# An antibody Fv against a Roseobacteraceae transcription elongation factor

The starting design was an antibody Fv whose heavy and light loops lay across a mostly helical face of a transcription elongation factor from Roseobacteraceae.

Target sequence: MDKSVLKTRLLELTRADYEAAREKYETLVAEARVTGDEPLDHDQQSRAESNGELAAAWDEAMHDDEARLRRLNEIDFGAKDEVTAGAAVELDGRMLVVCVATPEFDLDGRKVMGISPAAPIFRAMRGLGAGDSFEFNDTRHEITAVY

Starting design: VH: EVKLEESGGGLVQPGGSMKLSCAASGFGANLSDVDWVRQSPEKGLEWVAEIIVKPDKTAIHYAESVKGRFTVSRDDSKSSVYLQMNSLRAEDTGIYYCSGFLGSYWGQGTLVTVSA VL: QVVLTQSPGIMSASPGEKVTITCSASSSVSFFYWFQQKPGTSPKLWIYSASNLESGVPARFRGSGSGTSYSLTISRMEAEDAATYYCQQILYRPYTFGGGTKLEIK

Here is the predicted structure of the unmutated complex.
Amino acid sequence: MDKSVLKTRLLELTRADYEAAREKYETLVAEARVTGDEPLDHDQQSRAESNGELAAAWDEAMHDDEARLRRLNEIDFGAKDEVTAGAAVELDGRMLVVCVATPEFDLDGRKVMGISPAAPIFRAMRGLGAGDSFEFNDTRHEITAVY
Amino acid sequence: EVKLEESGGGLVQPGGSMKLSCAASGFGANLSDVDWVRQSPEKGLEWVAEIIVKPDKTAIHYAESVKGRFTVSRDDSKSSVYLQMNSLRAEDTGIYYCSGFLGSYWGQGTLVTVSA
Amino acid sequence: QVVLTQSPGIMSASPGEKVTITCSASSSVSFFYWFQQKPGTSPKLWIYSASNLESGVPARFRGSGSGTSYSLTISRMEAEDAATYYCQQILYRPYTFGGGTKLEIK
């Protein structure tokens, strides 16, 4: 696994989430501005309230995505021998990367997923290395490699 | 620990053309986002353009003052972003910076002077 | 476009003095950055998302604000803090900057 390519892919995916959230926010705020100077009828008021709640949710998502981008950038993705930030952990035929939470994605024929240090599964395997086992959700897992 | 370096600035006549380069080096040098920002005494800091790489597409946006005259491109094999500037005007004079990763990385800047 | 108005344009502060620089936006924005620039150098990201310090920024700096009103505060001025500070909003294109506040040490 080339971890420079891995980092780049994680940043691209997370930047796309950030941009999508920003676009959603911009759209909802623009709709609110179109009706801002006129009295609202019932349908317009209901839409404005729903758009306000949706805009707040996308604003939060946008800020969360920026925080994830900056954490990704600060993490040392150099080679690791134990499960710690920046490690890529081979487990159950897939790879967990200790960085930020992401959906599962494909990279070079592998299933990859980002996990944060706050994730319960990270707490269960923190500090372990290749060949070590741990229990999580009543299932025993073996770490086959750490990079 | 990405480092950015601009190049290609200099003196050019109004109506002329110039191409700026932004070369990135270091771990993760193929940045998913790069912005061009210029600085002049008259206008201060002014955002010029952005290029954003997403898994499914690349998005490019320009400030209205340069739209139609400037073109951004990138070459991932060289970890570089370019700003092609055409139909240059005196008001385009300034120090041009490339900035990446939501403002975390900046080059030293390259001076563009548009003068008869 | 969103206009950012910084205040003051120039100020001086003695070592140890509390400094506050403000930036107001012509419309509500939710993404707000601060940059530090010293003569002959490029801008440096200092504060992102209004209140988060960039890596390496001293803890004496603080960002705060929301909507249309934002501020950068230095709890105790030090000589190395003398610089020009710029605010920027990055929510709406074009991503506008404030005019800058030049902070000098007495």

Every structure here was predicted, and every judgement of binding was computed from those models, not measured. Numbering runs sequentially along each chain, without an antibody numbering scheme.

The heavy chain covered the target's N-terminal stretch and reached Leu69, Arg70 and Asn73. The light chain lay against the target from Tyr18 to Glu26 and from Asp59 to Arg70. Each variant was compared with the parent, the best design up to that point.

## CDR-L2, CDR-H3 and their neighbours

The first variant combined light p.Ser49Lys and p.Glu54Tyr. Ser49 had hydrogen-bonded to target His63 and Glu66, while Glu54 had sat near the like-charged target Glu74. Put simply, the pair was predicted to make the binder stick far less tightly. No reliable pose emerged, and the two mutations' effects could not be separated.

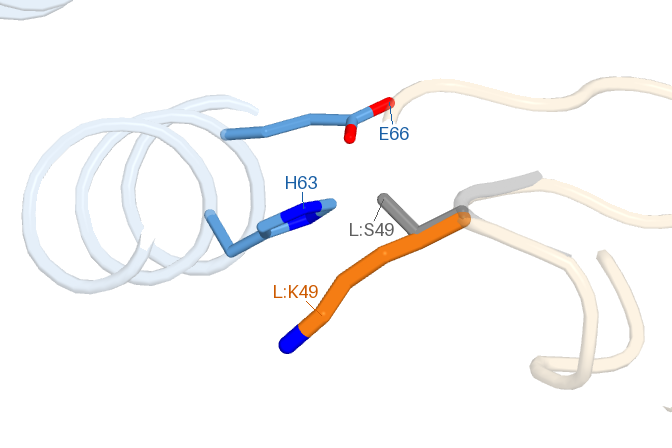
Light p.Ser49Lys overlaid on the parent's pose near target His63 and Glu66, with the old side chain gray, the new one orange and target residues blue. Each close-up shows one of several predicted models, with close polar atoms joined by dashes; a bond that most other predictions lack is treated as absent in the text.

Heavy p.Val53Lys came with heavy p.Phe101Lys. Val53 had grazed target Glu12, and Phe101 had rested against target Leu11, Leu69, Arg70 and Asn73. Predicted binding, given these mutations, dropped steeply. The complex could not be modelled with confidence. A charge beside the target's leucines may have been costly, but neither lysine was tested alone.

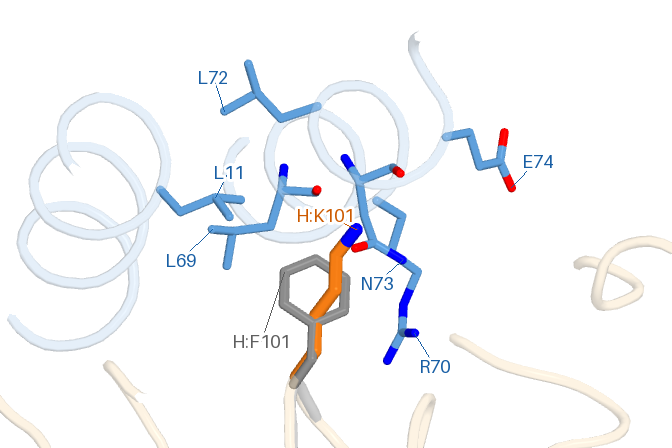
Heavy p.Phe101Lys overlaid on the parent's pose, with target Leu11, Leu69, Arg70 and Asn73.

Heavy p.Phe101Asn replaced the same ring with a small, neutral amide. Relative to the parent, it was likely neutral for binding. Asn101 lost the packing but made a backbone hydrogen bond to target Arg70, suggesting that the ring was dispensable.

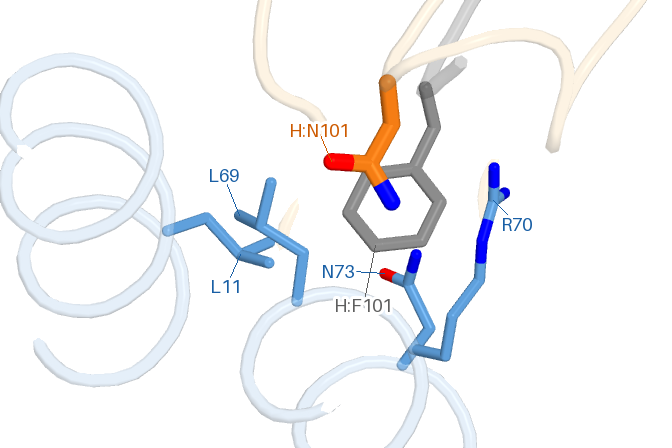
Heavy p.Phe101Asn with target Leu11, Leu69, Arg70 and Asn73.

Heavy p.Phe101Lys was then paired with light p.Ile90Thr, where the isoleucine's backbone had hydrogen-bonded to target Arg22. For binding, the combination was predicted to be strongly detrimental. Its placement was uncertain. Lys101 was common to both of these unsettled pairs, which cast suspicion on it without isolating it.

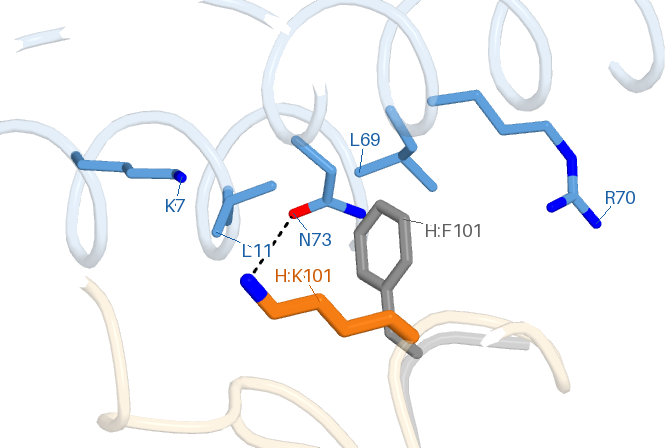
Heavy p.Phe101Lys with target Lys7, Leu11, Leu69, Arg70 and Asn73.

Light p.Ser49Lys, on its own, removed the hydroxyl beside target His63 and Glu66. In plain terms, the binder was expected to hold on much less tightly. Again there was no dependable pose, so this mutation alone could account for the first variant's result. Despite the nearby glutamate, lysine was probably too long for a site that suited serine.

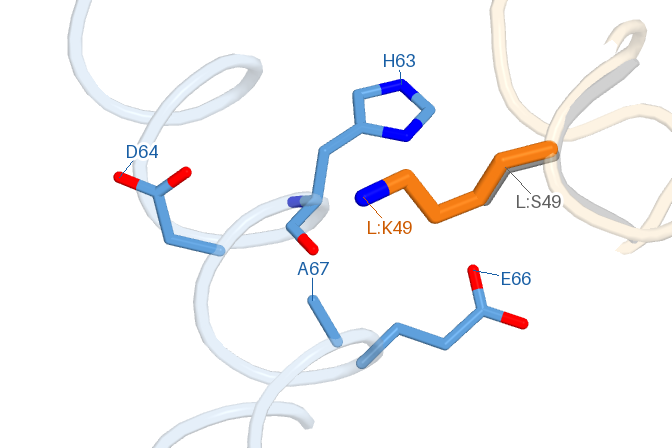
Light p.Ser49Lys overlaid on the parent's pose, with target His63, Asp64, Glu66 and Ala67.

## CDR-L1 and the CDR3 loops

Light p.Tyr33Ile replaced a tyrosine that had leaned on target Glu66 and hydrogen-bonded to it and to Arg70. Computed binding, given this mutation, stayed level. Ile33 only brushed Arg70. Other contacts shifted, with heavy Glu50 gaining a salt bridge to target Arg15 and heavy Leu102 reaching target Leu69, perhaps offsetting the losses.

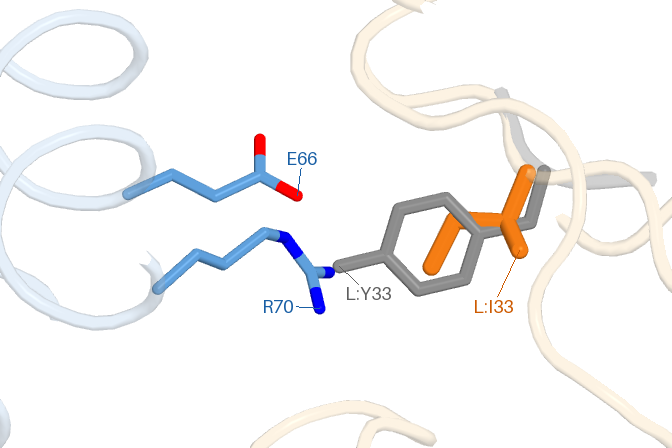
Light p.Tyr33Ile with target Glu66 and Arg70.

Heavy p.Tyr105Leu accompanied light p.Ser30Asn. Tyr105 had packed against and hydrogen-bonded to target Asn73, while Ser30 had bonded to target Asp59 and, through its backbone, His63. Against the parent, the pair was likely neutral for binding. Leu105 made no lasting contact, whereas Asn30 kept serine's bonds and added packing on target Tyr25, Asp59 and His63. Gain and loss may have cancelled.

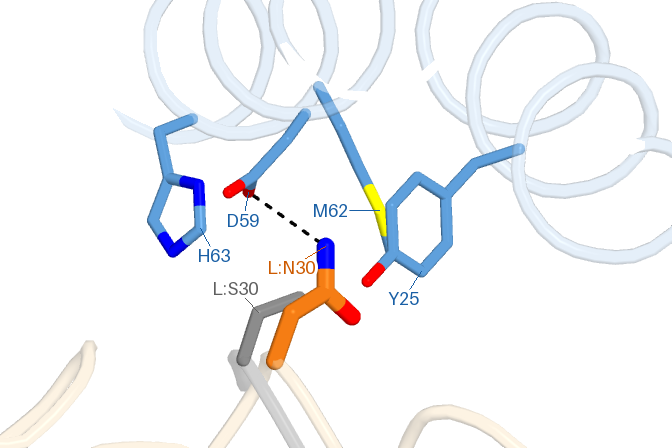
Light p.Ser30Asn with target Tyr25, Asp59, Met62 and His63.

Heavy p.Leu102Lys altered a leucine that had touched target Tyr18 and made a backbone hydrogen bond to Arg70. For binding, it was computed to be severely detrimental. The models gave no trustworthy pose. Lysine plausibly brought positive charge too close to target Arg15 and Arg70 while giving up leucine's hydrophobic shape.

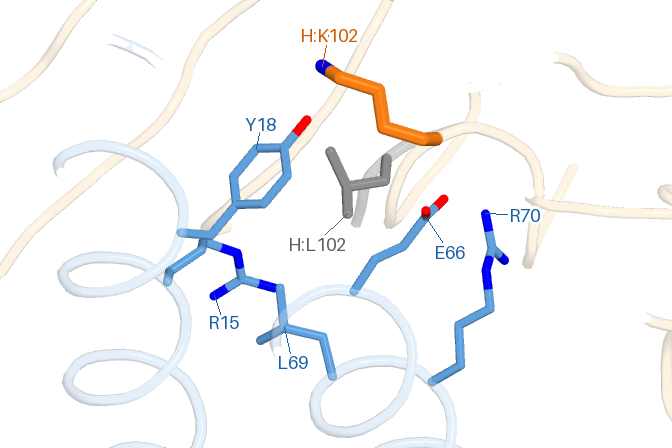
Heavy p.Leu102Lys with target Arg15, Tyr18, Glu66, Leu69 and Arg70.

Heavy p.Phe101Asp was combined with light p.Arg93Tyr. Phe101 had covered the patch around target Leu11, and Arg93 had formed a salt bridge with target Glu19 while lying near Arg22. Put simply, the pair was predicted to loosen the binder's grip greatly. No convincing arrangement was found. Burying a carboxylate, losing the salt bridge, or both could have been responsible.

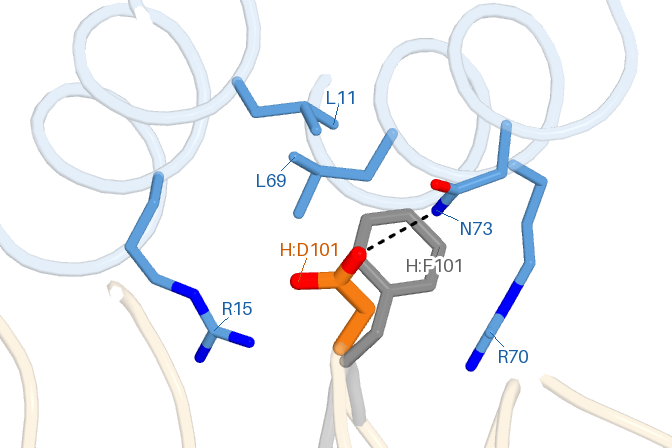
Heavy p.Phe101Asp with target Leu11, Arg15, Leu69, Arg70 and Asn73.

## CDR-H1, CDR-H2 and CDR-L1

Heavy p.Lys54Ser shortened a lysine that had lain against target Glu19 and formed a salt bridge with Glu23. Predicted binding, given this mutation, rose, and the variant became the parent. Ser54 only skimmed target Glu12 and Ala16, while heavy Ala29 gained a backbone hydrogen bond to target Thr8. The contacts did not fully explain the gain, though exposed salt bridges often contribute little.

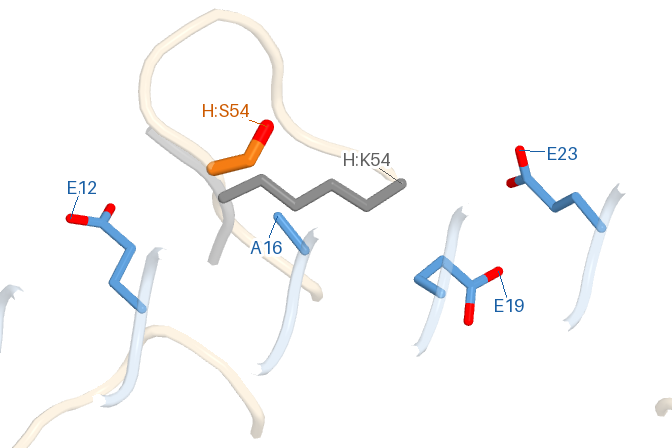
Heavy p.Lys54Ser with target Glu12, Ala16, Glu19 and Glu23.

Heavy p.Asp33Glu came with light p.Phe31Arg. Asp33 had packed and paired with target Arg15, and Phe31 had contacted target Tyr18, Met62, His63 and Glu66. Relative to the new parent, the pair was likely neutral for binding. Glu33 preserved the salt bridge. Arg31 stayed against Met62 and His63 and hydrogen-bonded to the latter, but light Ser30 lost its own bond to His63, suggesting an even trade.

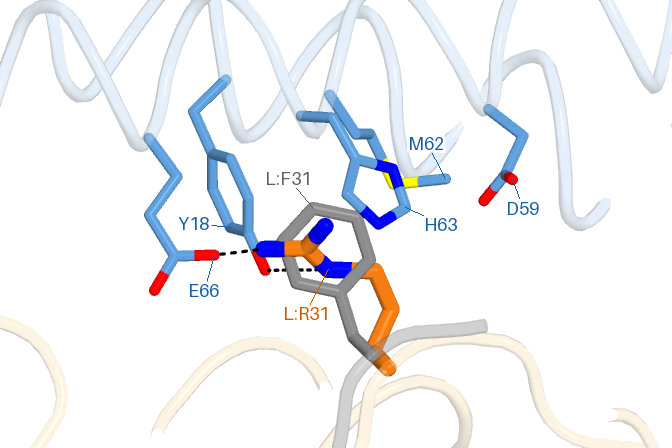
Light p.Phe31Arg with target Tyr18, Asp59, Met62, His63 and Glu66.

Heavy p.Val53Lys was next paired with light p.Tyr33Gly. Val53 had scarcely reached target Glu12, and Tyr33 had bonded to target Glu66 and Arg70. For binding, the pair was predicted to be beneficial, and both mutations were carried forward. Lys53 packed against Glu12, a suitable partner for its charge. Gly33 made no persistent contact, but heavy Leu102 now pressed on Arg70, possibly using the vacated room. Neither mutation could be credited alone, although Lys53 was evidently tolerable, pointing further to Lys101 in its earlier pairing.

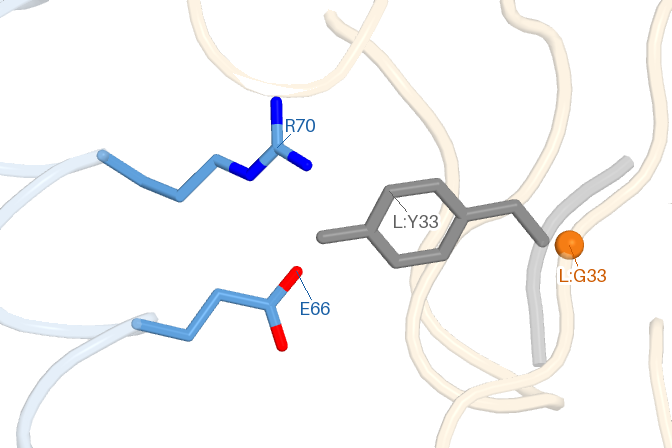
Light p.Tyr33Gly with target Glu66 and Arg70.

Light p.Phe31Arg, now by itself, replaced the ring against target Tyr18, Met62, His63 and Glu66. In short, the binder was expected to stick about as tightly as before, so the parent stayed. Arg31 kept Met62 and His63 and formed a salt bridge with Glu66. That gain was perhaps balanced by losing the Tyr18 contact and light Ser30's bond to His63.

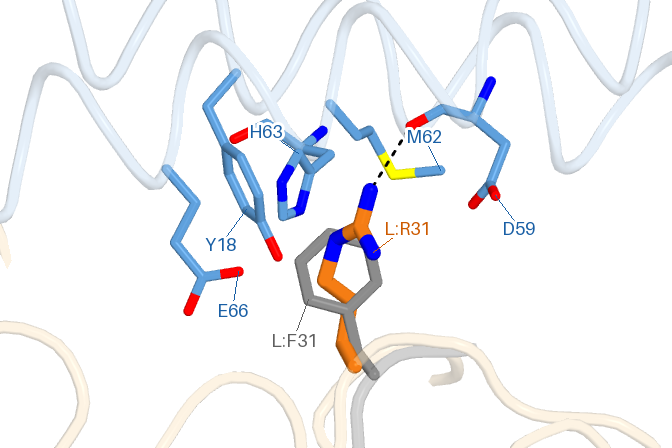
Light p.Phe31Arg with target Tyr18, Asp59, Met62, His63 and Glu66.

Heavy p.Ile52Thr changed a residue that had nestled against target Arg15 and Glu19. Modelled binding, given this mutation, held roughly steady. Thr52 made only glancing contact with them, heavy Ser54 settled onto target Ala16, and heavy Glu50 came near the like-charged Glu19. Isoleucine's packing there appeared to be replaceable.

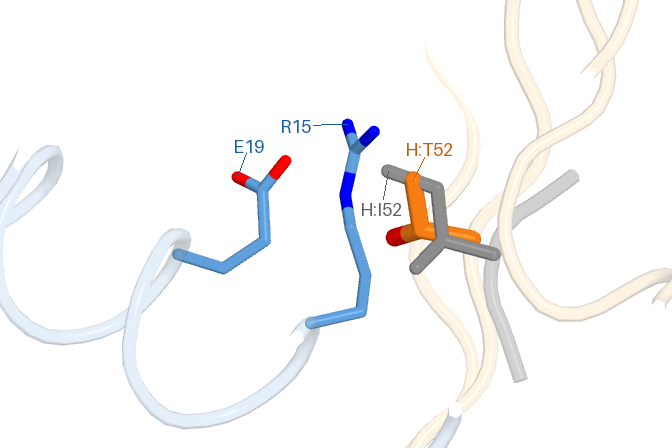
Heavy p.Ile52Thr with target Arg15 and Glu19.

## CDR-H3 and the helix bearing Glu66

Heavy p.Phe101Ile joined light p.Phe31Arg. The heavy ring had contacted target Leu11, Leu69, Arg70 and Asn73, and the light ring target Tyr18, Met62, His63 and Glu66. Relative to the parent, the pair was likely beneficial for binding, and it became the new parent. Ile101 packed on Leu11 and Asn73, while Arg31 hydrogen-bonded to His63 and formed a salt bridge with Glu66. Heavy Leu102 gained Glu66 and Leu69, and heavy Ser32 reached Leu11. Since Arg31 alone had been neutral, Ile101 probably mattered, alone or in concert with it, perhaps by letting its neighbours sit closer.

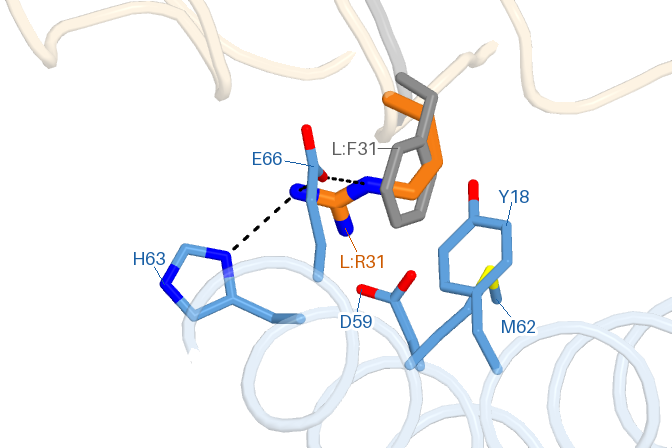
Light p.Phe31Arg with target Tyr18, Asp59, Met62, His63 and Glu66.

Heavy p.Ile101Tyr was combined with heavy p.Leu102Ile. Ile101 had touched target Leu11 and Asn73, while Leu102 had packed against target Glu66, Leu69 and Arg70. For binding, the pair was predicted to be markedly detrimental. Tyr101 kept the same partners, but Ile102 retained only Arg70. Heavy Ser32 also lost target Leu11, and heavy Lys53 lost target Glu12. Added bulk at 101 or earlier branching at 102 may have displaced the loops.

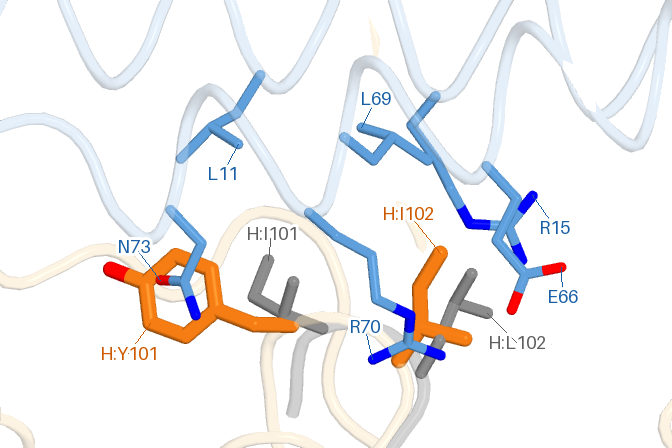
Heavy p.Ile101Tyr and p.Leu102Ile with target Leu11, Arg15, Glu66, Leu69, Arg70 and Asn73.

## The whole interface

The best design carried heavy p.Val53Lys, p.Lys54Ser and p.Phe101Ile with light p.Phe31Arg and p.Tyr33Gly. It was predicted to bind far better than the starting design, with a confidently modelled interface.

Final design: VH: EVKLEESGGGLVQPGGSMKLSCAASGFGANLSDVDWVRQSPEKGLEWVAEIIKSPDKTAIHYAESVKGRFTVSRDDSKSSVYLQMNSLRAEDTGIYYCSGILGSYWGQGTLVTVSA VL: QVVLTQSPGIMSASPGEKVTITCSASSSVSRFGWFQQKPGTSPKLWIYSASNLESGVPARFRGSGSGTSYSLTISRMEAEDAATYYCQQILYRPYTFGGGTKLEIK

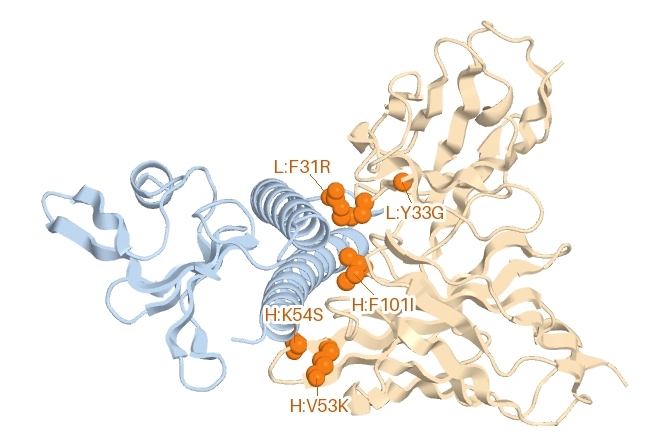
The final complex, with the target pale blue, the binder pale orange and side chains that differ from the start as orange spheres.

The predictions favored uncharged, moderately sized side chains in CDR-H3: isoleucine at heavy 101 against target Leu11 and Asn73, and leucine at heavy 102 against target Glu66, Leu69 and Arg70. They also favored small residues at heavy 54 and light 49, where serine hydrogen-bonded to Glu66. Light 33 did not need its tyrosine.

Around these, the favored model matched charges: heavy Asp33 with target Arg15, heavy Lys53 with target Glu12, light Arg31 with target Glu66, and light Arg93 with target Glu19. Heavy Phe27 near the target's N-terminus and light Leu91 and Tyr95 at target Arg22 also carried the interface, though they were never varied.

The predictions argued most directly against lysine at light 49 or heavy 102. From paired mutations only, they also disfavored either charge at heavy 101, and heavy Tyr101 together with Ile102. Salt bridges alone were a poor guide, and the modelled target seemed to reward charges only where they had room to fit.